Designing a nanobody against a bacterial putative nucleotidyltransferase

A tyrosine on a helix, with a phenylalanine and a methionine close by, marks the binding site on this target, a putative nucleotidyltransferase from bacteria. The site also takes in strands and loops that mix hydrophobic and charged residues.

Target sequence: MQLTREQVLAKLSEERDNIRRFGVRSLGLFGSVARGENSSASDLDFLVEFDRKSFDAYMDLKEYLEDLFGGPVDLVLADALKPRLREPILNEIIHAPGL

Starting nanobody: QVQLVESGGGLVQAGGSLRLSCAASGREFNSHFSGWYRQAPGKQRELVAAIFLSYGTYYGDFVKGRFTISRGNAKNTVYLQMNSLSVEDTAVYYCAADDQFKSGSDDDDDDDFDYWGQGTQVTVSS

Backbone model:
Amino acid sequence: MQLTREQVLAKLSEERDNIRRFGVRSLGLFGSVARGENSSASDLDFLVEFDRKSFDAYMDLKEYLEDLFGGPVDLVLADALKPRLREPILNEIIHAPGL
Amino acid sequence: QVQLVESGGGLVQAGGSLRLSCAASGREFNSHFSGWYRQAPGKQRELVAAIFLSYGTYYGDFVKGRFTISRGNAKNTVYLQMNSLSVEDTAVYYCAADDQFKSGSDDDDDDDFDYWGQGTQVTVSS
Repeated sequence: MQLTREQVLAKLSEERDNIRRFGVRSLGLFGSVARGENSSASDLDFLVEFDRKSFDAYMDLKEYLEDLFGGPVDLVLADALKPRLREPILNEIIHAPGL
Repeated sequence: QVQLVESGGGLVQAGGSLRLSCAASGREFNSHFSGWYRQAPGKQRELVAAIFLSYGTYYGDFVKGRFTISRGNAKNTVYLQMNSLSVEDTAVYYCAADDQFKSGSDDDDDDDFDYWGQGTQVTVSS
């Protein structure tokens, strides 16, 4: 059964402290799941900011989220977004409390 | 280092089709955004198509539904299917992509990519 937006956000909230241990400053959900348009084949799309960016922290968080949700995760660094993507993504992004 | 290699260009008659491929070599793409640009002699480089992960696809206005960008199964290859080609499509077509860990500038424009291919010539004859 595919995860709803609400289920994803609830899981993130439960795992907030573990997620923040990767050095995460913010983590938001966007894309088809955030819009309520997802299918069972949809990837989960997350936008992340770290206090201190590193490749290891990024890969560790990506693996953690894939294990948490049991499927592929697209993890996007907020400071790597192209200008044409910023407004559309920021207009739909949804954060769990404390993330 | 990542190298982008285009293929599939060539000579085609107007109304015909070509499929361009772009493959990364050296390591996996760690890119959220990749695409195709083209440049004809004496003209500025222009966006043909771009793809952002599984999130979305974007096309230049001149495409008018004739071209389709897609990713390969292994996510290290990007394709451009070009149908209904006309003489105005004659250009060198370039693959471009970003590496999230090399792209950190807040003042990047949409056309400033970390990696560019060497280009493949597409020539449409009437």

Residues are numbered sequentially along each chain, not by an antibody scheme. Each mutant was made from, and compared with, the best design up to that point, called the reference. All structures and binding effects were computed and would need experiments to confirm them.

1. The substitution Phe101Asp replaced a ring in the binder's CDR3 that lay against target Lys53, Phe55, Tyr58 and Leu77. Predicted binding dropped sharply. No reliable bound arrangement emerged, probably because a small, charged carboxylate could not cover this largely nonpolar surface and would be costly to bury there.

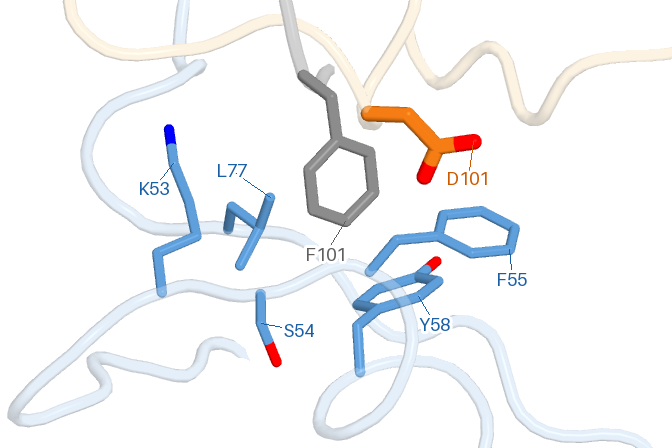
Phe101Asp is overlaid on the reference pose, with the old side chain gray, the new one orange, and target Lys53, Phe55, Tyr58 and Leu77 blue. These views use one predicted model apiece and draw its polar contacts as dashes; only those that persist from model to model count as bonds in the text.

2. The binder was changed by Ser54Pro, Tyr58Trp, Ser103Arg and Asp110Gly. In that order, the old residues hydrogen-bonded to target Asp74, rested on Leu85, grazed Ala80, and formed a salt bridge with Arg84. What followed was severe impairment of predicted binding. The complex could not be modelled with confidence. Removing polar partners for target Asp74 and Arg84 may have contributed, but no substitution was isolated.

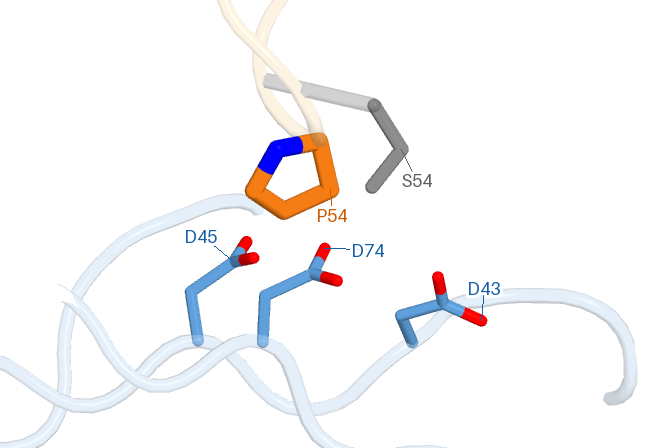
Ser54Pro is overlaid on the reference pose near target Asp43, Asp45 and Asp74.

3. Leu53Tyr and Ser54Arg altered the CDR2 residues touching target Asp74, while Gln100Tyr and Ser103Arg altered CDR3 near target Ala80. Binder Gln100 had hydrogen-bonded to target Tyr58 and the backbone of Leu75 and Leu77. The set made for a far worse predicted binder. It had no dependable placement, perhaps because the larger side chains crowded the interface.

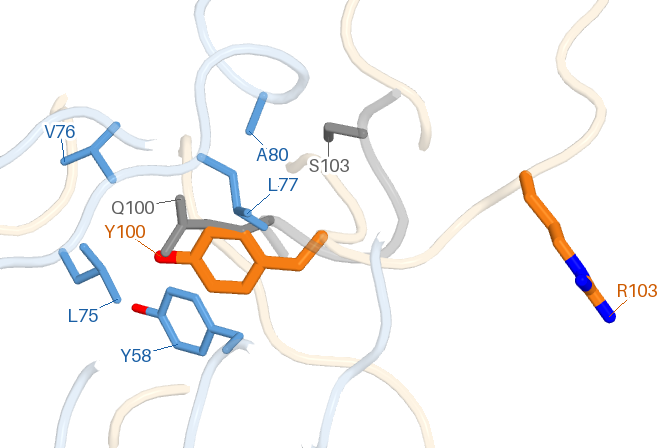
Gln100Tyr and Ser103Arg appear with target Tyr58, Leu75, Val76, Leu77 and Ala80.

4. This mutant combined Phe33Ser, Tyr55Trp, Phe101Tyr and Asp108Tyr. Besides the ring at 101, it altered binder Phe33, on target Lys82 and Leu85; binder Tyr55, on target Phe30, Gly31, Ile89 and Glu92; and an aspartate skimming target Pro83. Computed binding fell steeply. No convincing complex remained, so the effects of reshaping these aromatic contacts could not be separated.

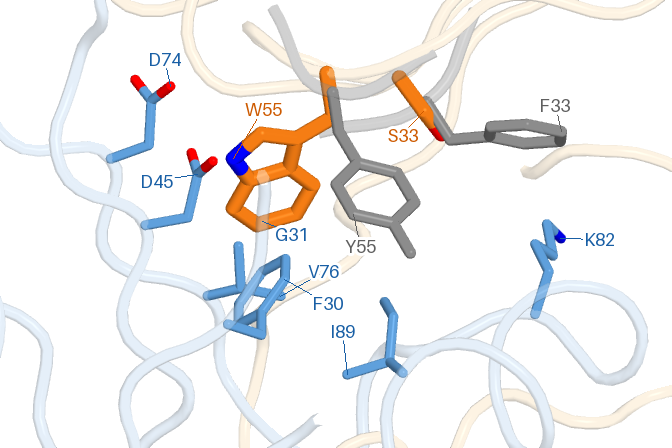
Tyr55Trp and Phe33Ser are overlaid on the reference pose near target Phe30, Gly31, Lys82 and Ile89.

5. The binder was changed by Phe113Trp, at a CDR3 residue that leaned on target Lys82. The predicted result was impaired binding. Tryptophan made no lasting target contact, binder His32 lost its packing on target Ala80, and binder Asp110 lost contacts with target Pro83 and the Arg84 backbone. The larger ring may have displaced neighbouring loops.

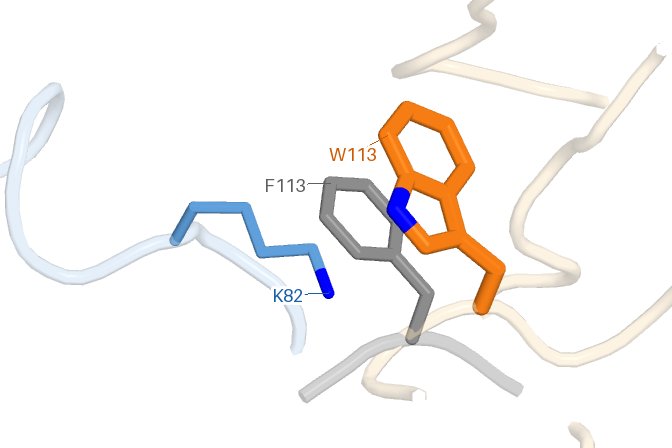
Phe113Trp appears with target Lys82.

6. Phe33Glu replaced the CDR1 ring on target Lys82 and Leu85, and Ser105Gly removed a side chain at the fringe of target Asp79. The pair made for an essentially unchanged binder in the prediction, and the reference stayed. Glutamate still touched target Lys82 and added a salt bridge to Arg84, which may have offset the lost packing on Leu85.

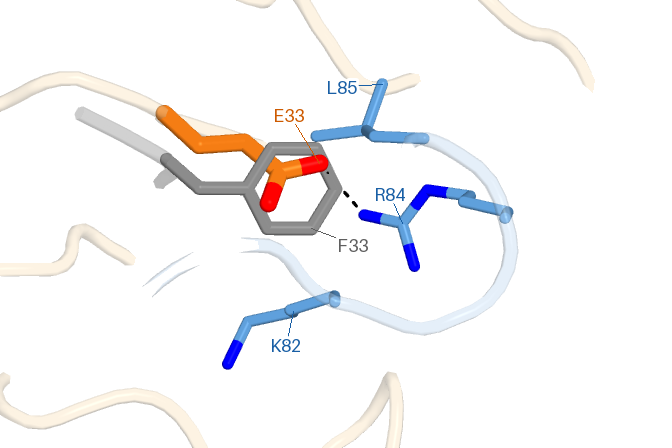
Phe33Glu appears with target Lys82, Arg84 and Leu85.

7. Asn30Ile changed a CDR1 residue that only brushed target Tyr58. Predicted binding rose, and this mutant became the reference. Isoleucine settled against target Phe55, Tyr58 and Met59, a hydrophobic helix face that probably suited it better than a polar amide. Contacts also shifted elsewhere: binder Arg71 gained a salt bridge to target Asp74, while binder Lys75 lost one to target Asp43.

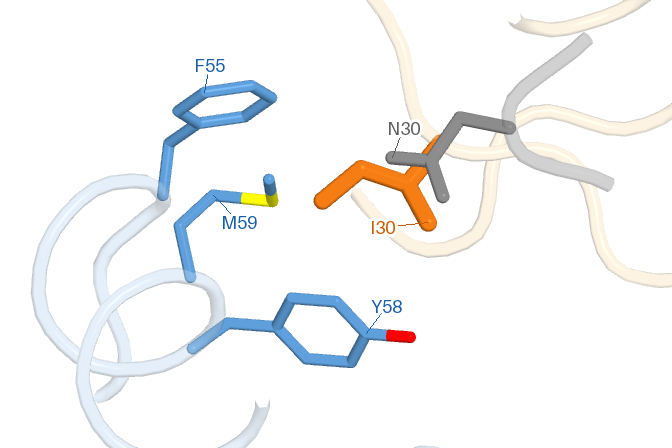
Asn30Ile appears with target Phe55, Tyr58 and Met59.

8. The binder received Phe33Met, Tyr55Lys, Phe101Arg and Ser105Tyr. The old rings had covered target Lys82, the Phe30 region and the Phe55 patch respectively, while the serine lay loosely by target Leu81 to Pro83. A large loss of computed binding followed. No trustworthy pose was found, plausibly because positive charges had replaced rings on nonpolar surfaces.

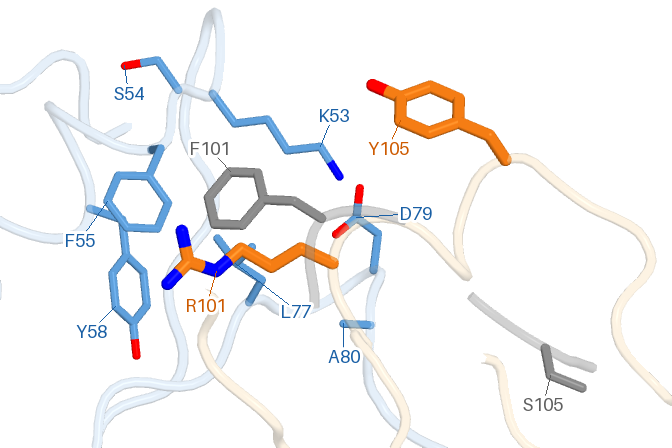
Phe101Arg and Ser105Tyr are overlaid on the reference pose near target Phe55, Tyr58, Leu77 and Asp79.

9. Glu28Gly, His32Asn, Phe33Leu and Gln100Pro came together. The CDR1 residues had touched target Phe55, Ala80 and Lys82 respectively, and binder Gln100 had hydrogen-bonded to target Tyr58, Leu75 and Leu77. The combination made for a worse predicted binder. Leucine preserved the contact with target Lys82, but glycine, asparagine and proline made only glancing contacts. Losing hydrogen bonds at both 32 and 100 was a plausible cause.

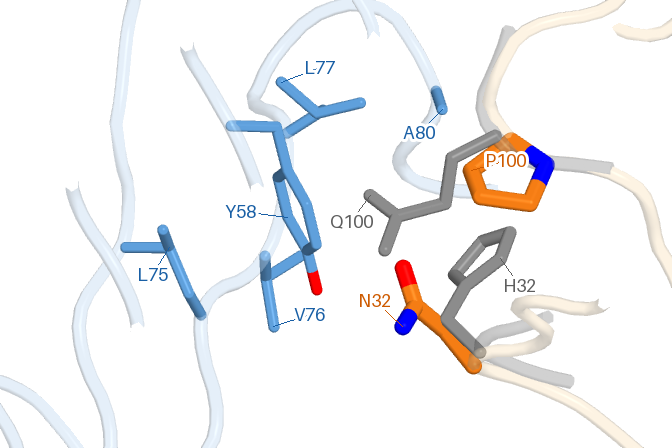
Gln100Pro and His32Asn appear with target Tyr58, Leu75, Val76, Leu77 and Ala80.

10. Tyr55Arg and Gln100Trp replaced the ring on target Phe30, Gly31 and Ile89 and the amide bonded to target Tyr58 and the nearby strand. Modelled binding dropped heavily. The binder could not be placed reliably. Arginine may have suited the nonpolar surface poorly, and tryptophan, like tyrosine earlier, may have been too bulky at 100.

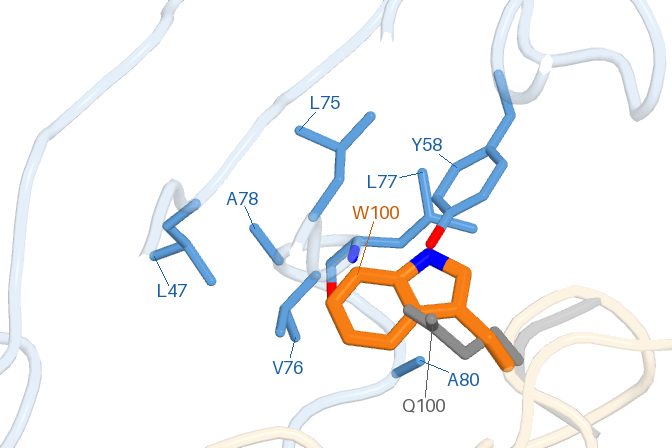
Gln100Trp is overlaid on the reference pose near target Tyr58, Leu75, Leu77 and Ala80.

11. The binder was changed by Glu28Gly, Ile30Val, His32Asn and Gln100Pro. The first two positions had rested on the target's Phe55 helix, and the others had hydrogen-bonded around target Ala80 and Leu77. What followed was weaker predicted binding. Valine reached target Phe55 and Tyr58 but not Met59, while proline lay on Leu77. Asparagine again scarcely engaged, so several losses could have contributed.

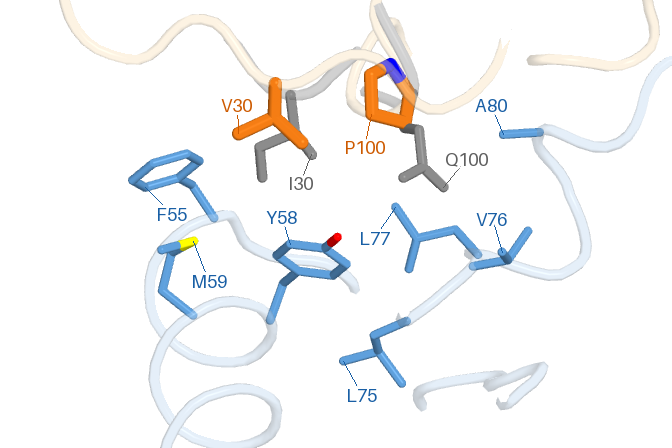
Gln100Pro and Ile30Val appear with target Phe55, Tyr58, Met59 and Leu77.

12. This mutant carried Ile30Phe, Leu53His, Phe101Gln and Asp106Ile. Binder Ile30 and Phe101 had shared target Phe55 and Tyr58, the leucine had touched target Asp74, and the aspartate had paired with target Arg86. These substitutions made for a much poorer binder by computation. No credible complex emerged, as with every earlier replacement of binder Phe101, although the other changes may also have mattered.

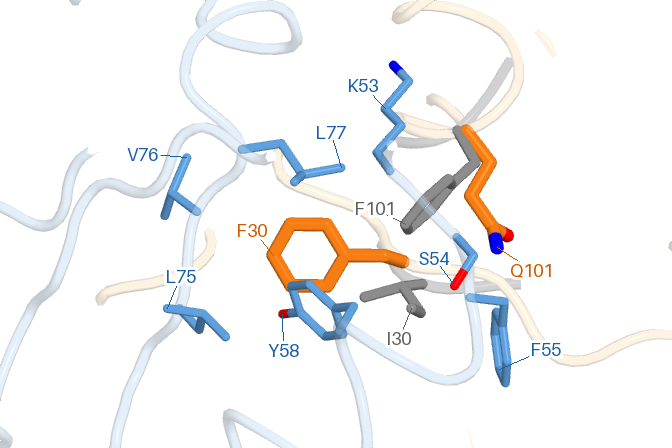
Phe101Gln and Ile30Phe are overlaid on the reference pose near target Lys53, Phe55, Tyr58 and Leu77.

13. Phe33Leu and Gly104Asn changed the residue on target Lys82 and a CDR3 glycine with no persistent contact. Predicted binding rose, and both substitutions entered the reference. Leucine stayed on target Lys82, and asparagine just reached Asp79. These contacts did not explain the gain or show which substitution produced it.

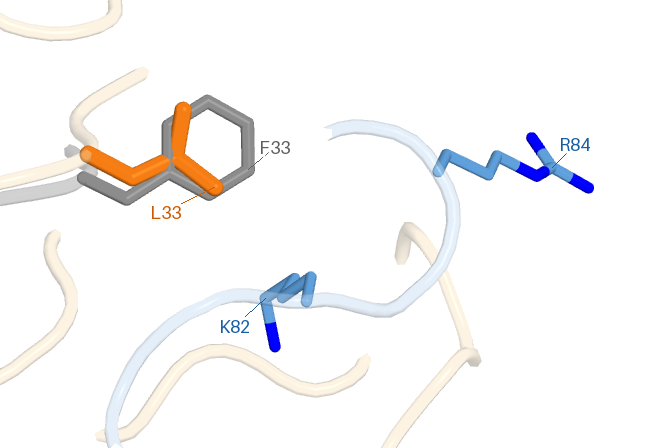
Phe33Leu appears with target Lys82 and Arg84.

14. The binder was changed by Ile30Phe alone, where isoleucine had met target Phe55, Tyr58 and Met59. The computed consequence was impairment. Phenylalanine kept target Phe55 and Met59 but missed Tyr58, and contacts gained by binder Gln100 and Asp110 did not compensate. Shape seemed to matter here as well as hydrophobicity.

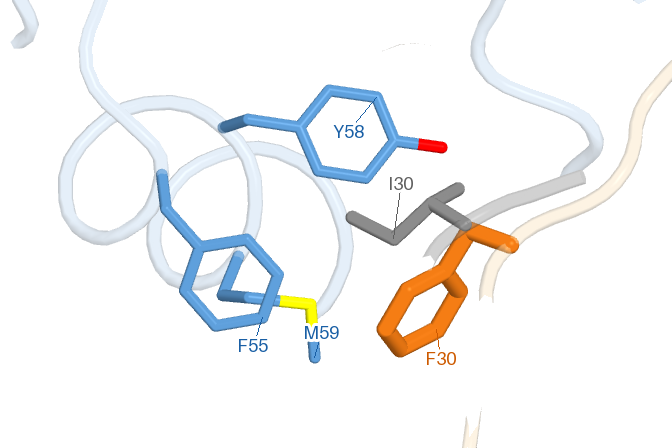
Ile30Phe appears with target Phe55, Tyr58 and Met59.

15. Ser105Gly altered a residue whose backbone now hydrogen-bonded to that of target Asp79. It made for a binder of about the same predicted strength, and the reference was retained. The glycine backbone bonded to target Arg86 instead, suggesting that the serine side chain had contributed little.

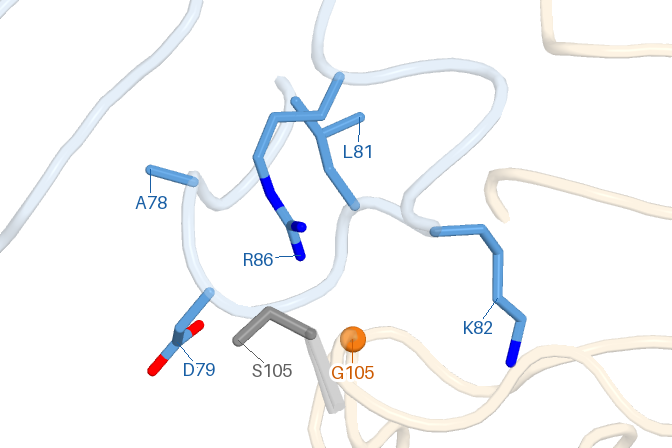
Ser105Gly appears with target Asp79, Leu81, Lys82 and Arg86.

16. Glu28Gly, Gly56Ile, Gln100Pro and Ser105Gly were combined. Binder Glu28 had lain on target Phe55, and binder Gly56 had no stable contact. The glutamine had bonded to target Tyr58, Leu75 and Leu77, and the serine to Asp79. Predicted binding rose, making this mutant the reference. Proline packed against target Leu77 and accepted a hydrogen bond from Lys53 through its backbone, while isoleucine grazed target Leu85. Binder His32 left target Ala80 to pack against Tyr58 and Val76 and bond to the Leu77 backbone. Histidine may thus have taken over part of glutamine's role, which would fit the poorer results when proline came with His32Asn. However, Gly56Ile was also new and the reference had changed, so no single substitution could be credited.

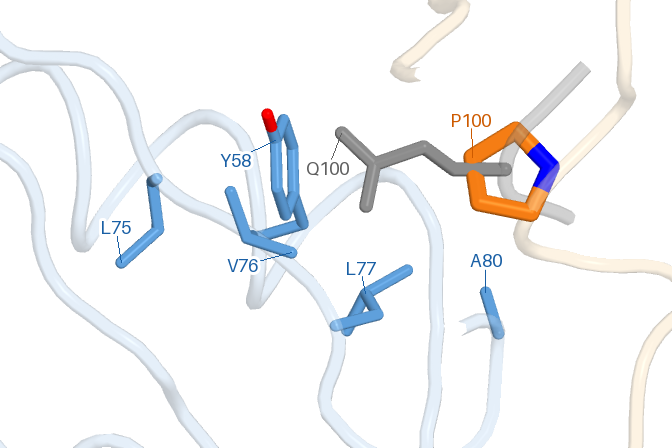
Gln100Pro appears with target Tyr58, Leu75, Val76, Leu77 and Ala80.

The best design overall was mutant 16, which carried Glu28Gly, Asn30Ile, Phe33Leu, Gly56Ile, Gln100Pro, Gly104Asn and Ser105Gly. Its predicted binding was far better than that of the starting nanobody, and its interface was modelled with moderate confidence.

Final sequence: QVQLVESGGGLVQAGGSLRLSCAASGRGFISHLSGWYRQAPGKQRELVAAIFLSYITYYGDFVKGRFTISRGNAKNTVYLQMNSLSVEDTAVYYCAADDPFKSNGDDDDDDDFDYWGQGTQVTVSS

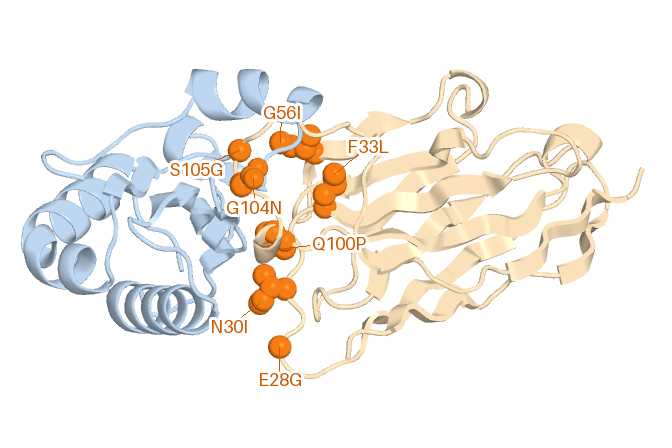
The final complex has the target in pale blue and the binder in pale orange, with side chains that differ from the start as orange spheres.

The predictions favored, above all, well-fitted hydrophobic cover for target Phe55, Tyr58, Met59 and Leu77. That meant phenylalanine at binder position 101 and isoleucine at 30, which outperformed both asparagine and phenylalanine. Along the target strand bearing Leu77, they favored a partner for the backbone: either binder Gln100, or binder His32 alongside Pro100. Near target Lys82, binder position 33 accepted phenylalanine, leucine or glutamate, while 113 preferred phenylalanine to tryptophan. Serine and glycine served about equally at 105.

In the final model, binder Phe52 also covered target Phe30, Val76, Leu81, Leu85 and Ile89, and binder Lys75 paired with target Asp43 and Asp74, though neither position was varied. The clearest thing to avoid was replacing binder Phe101 with a charge. On weaker evidence from combined substitutions, the predictions also disfavored large aromatics at 100, positive charges at 55, and removing His32 and Gln100 together.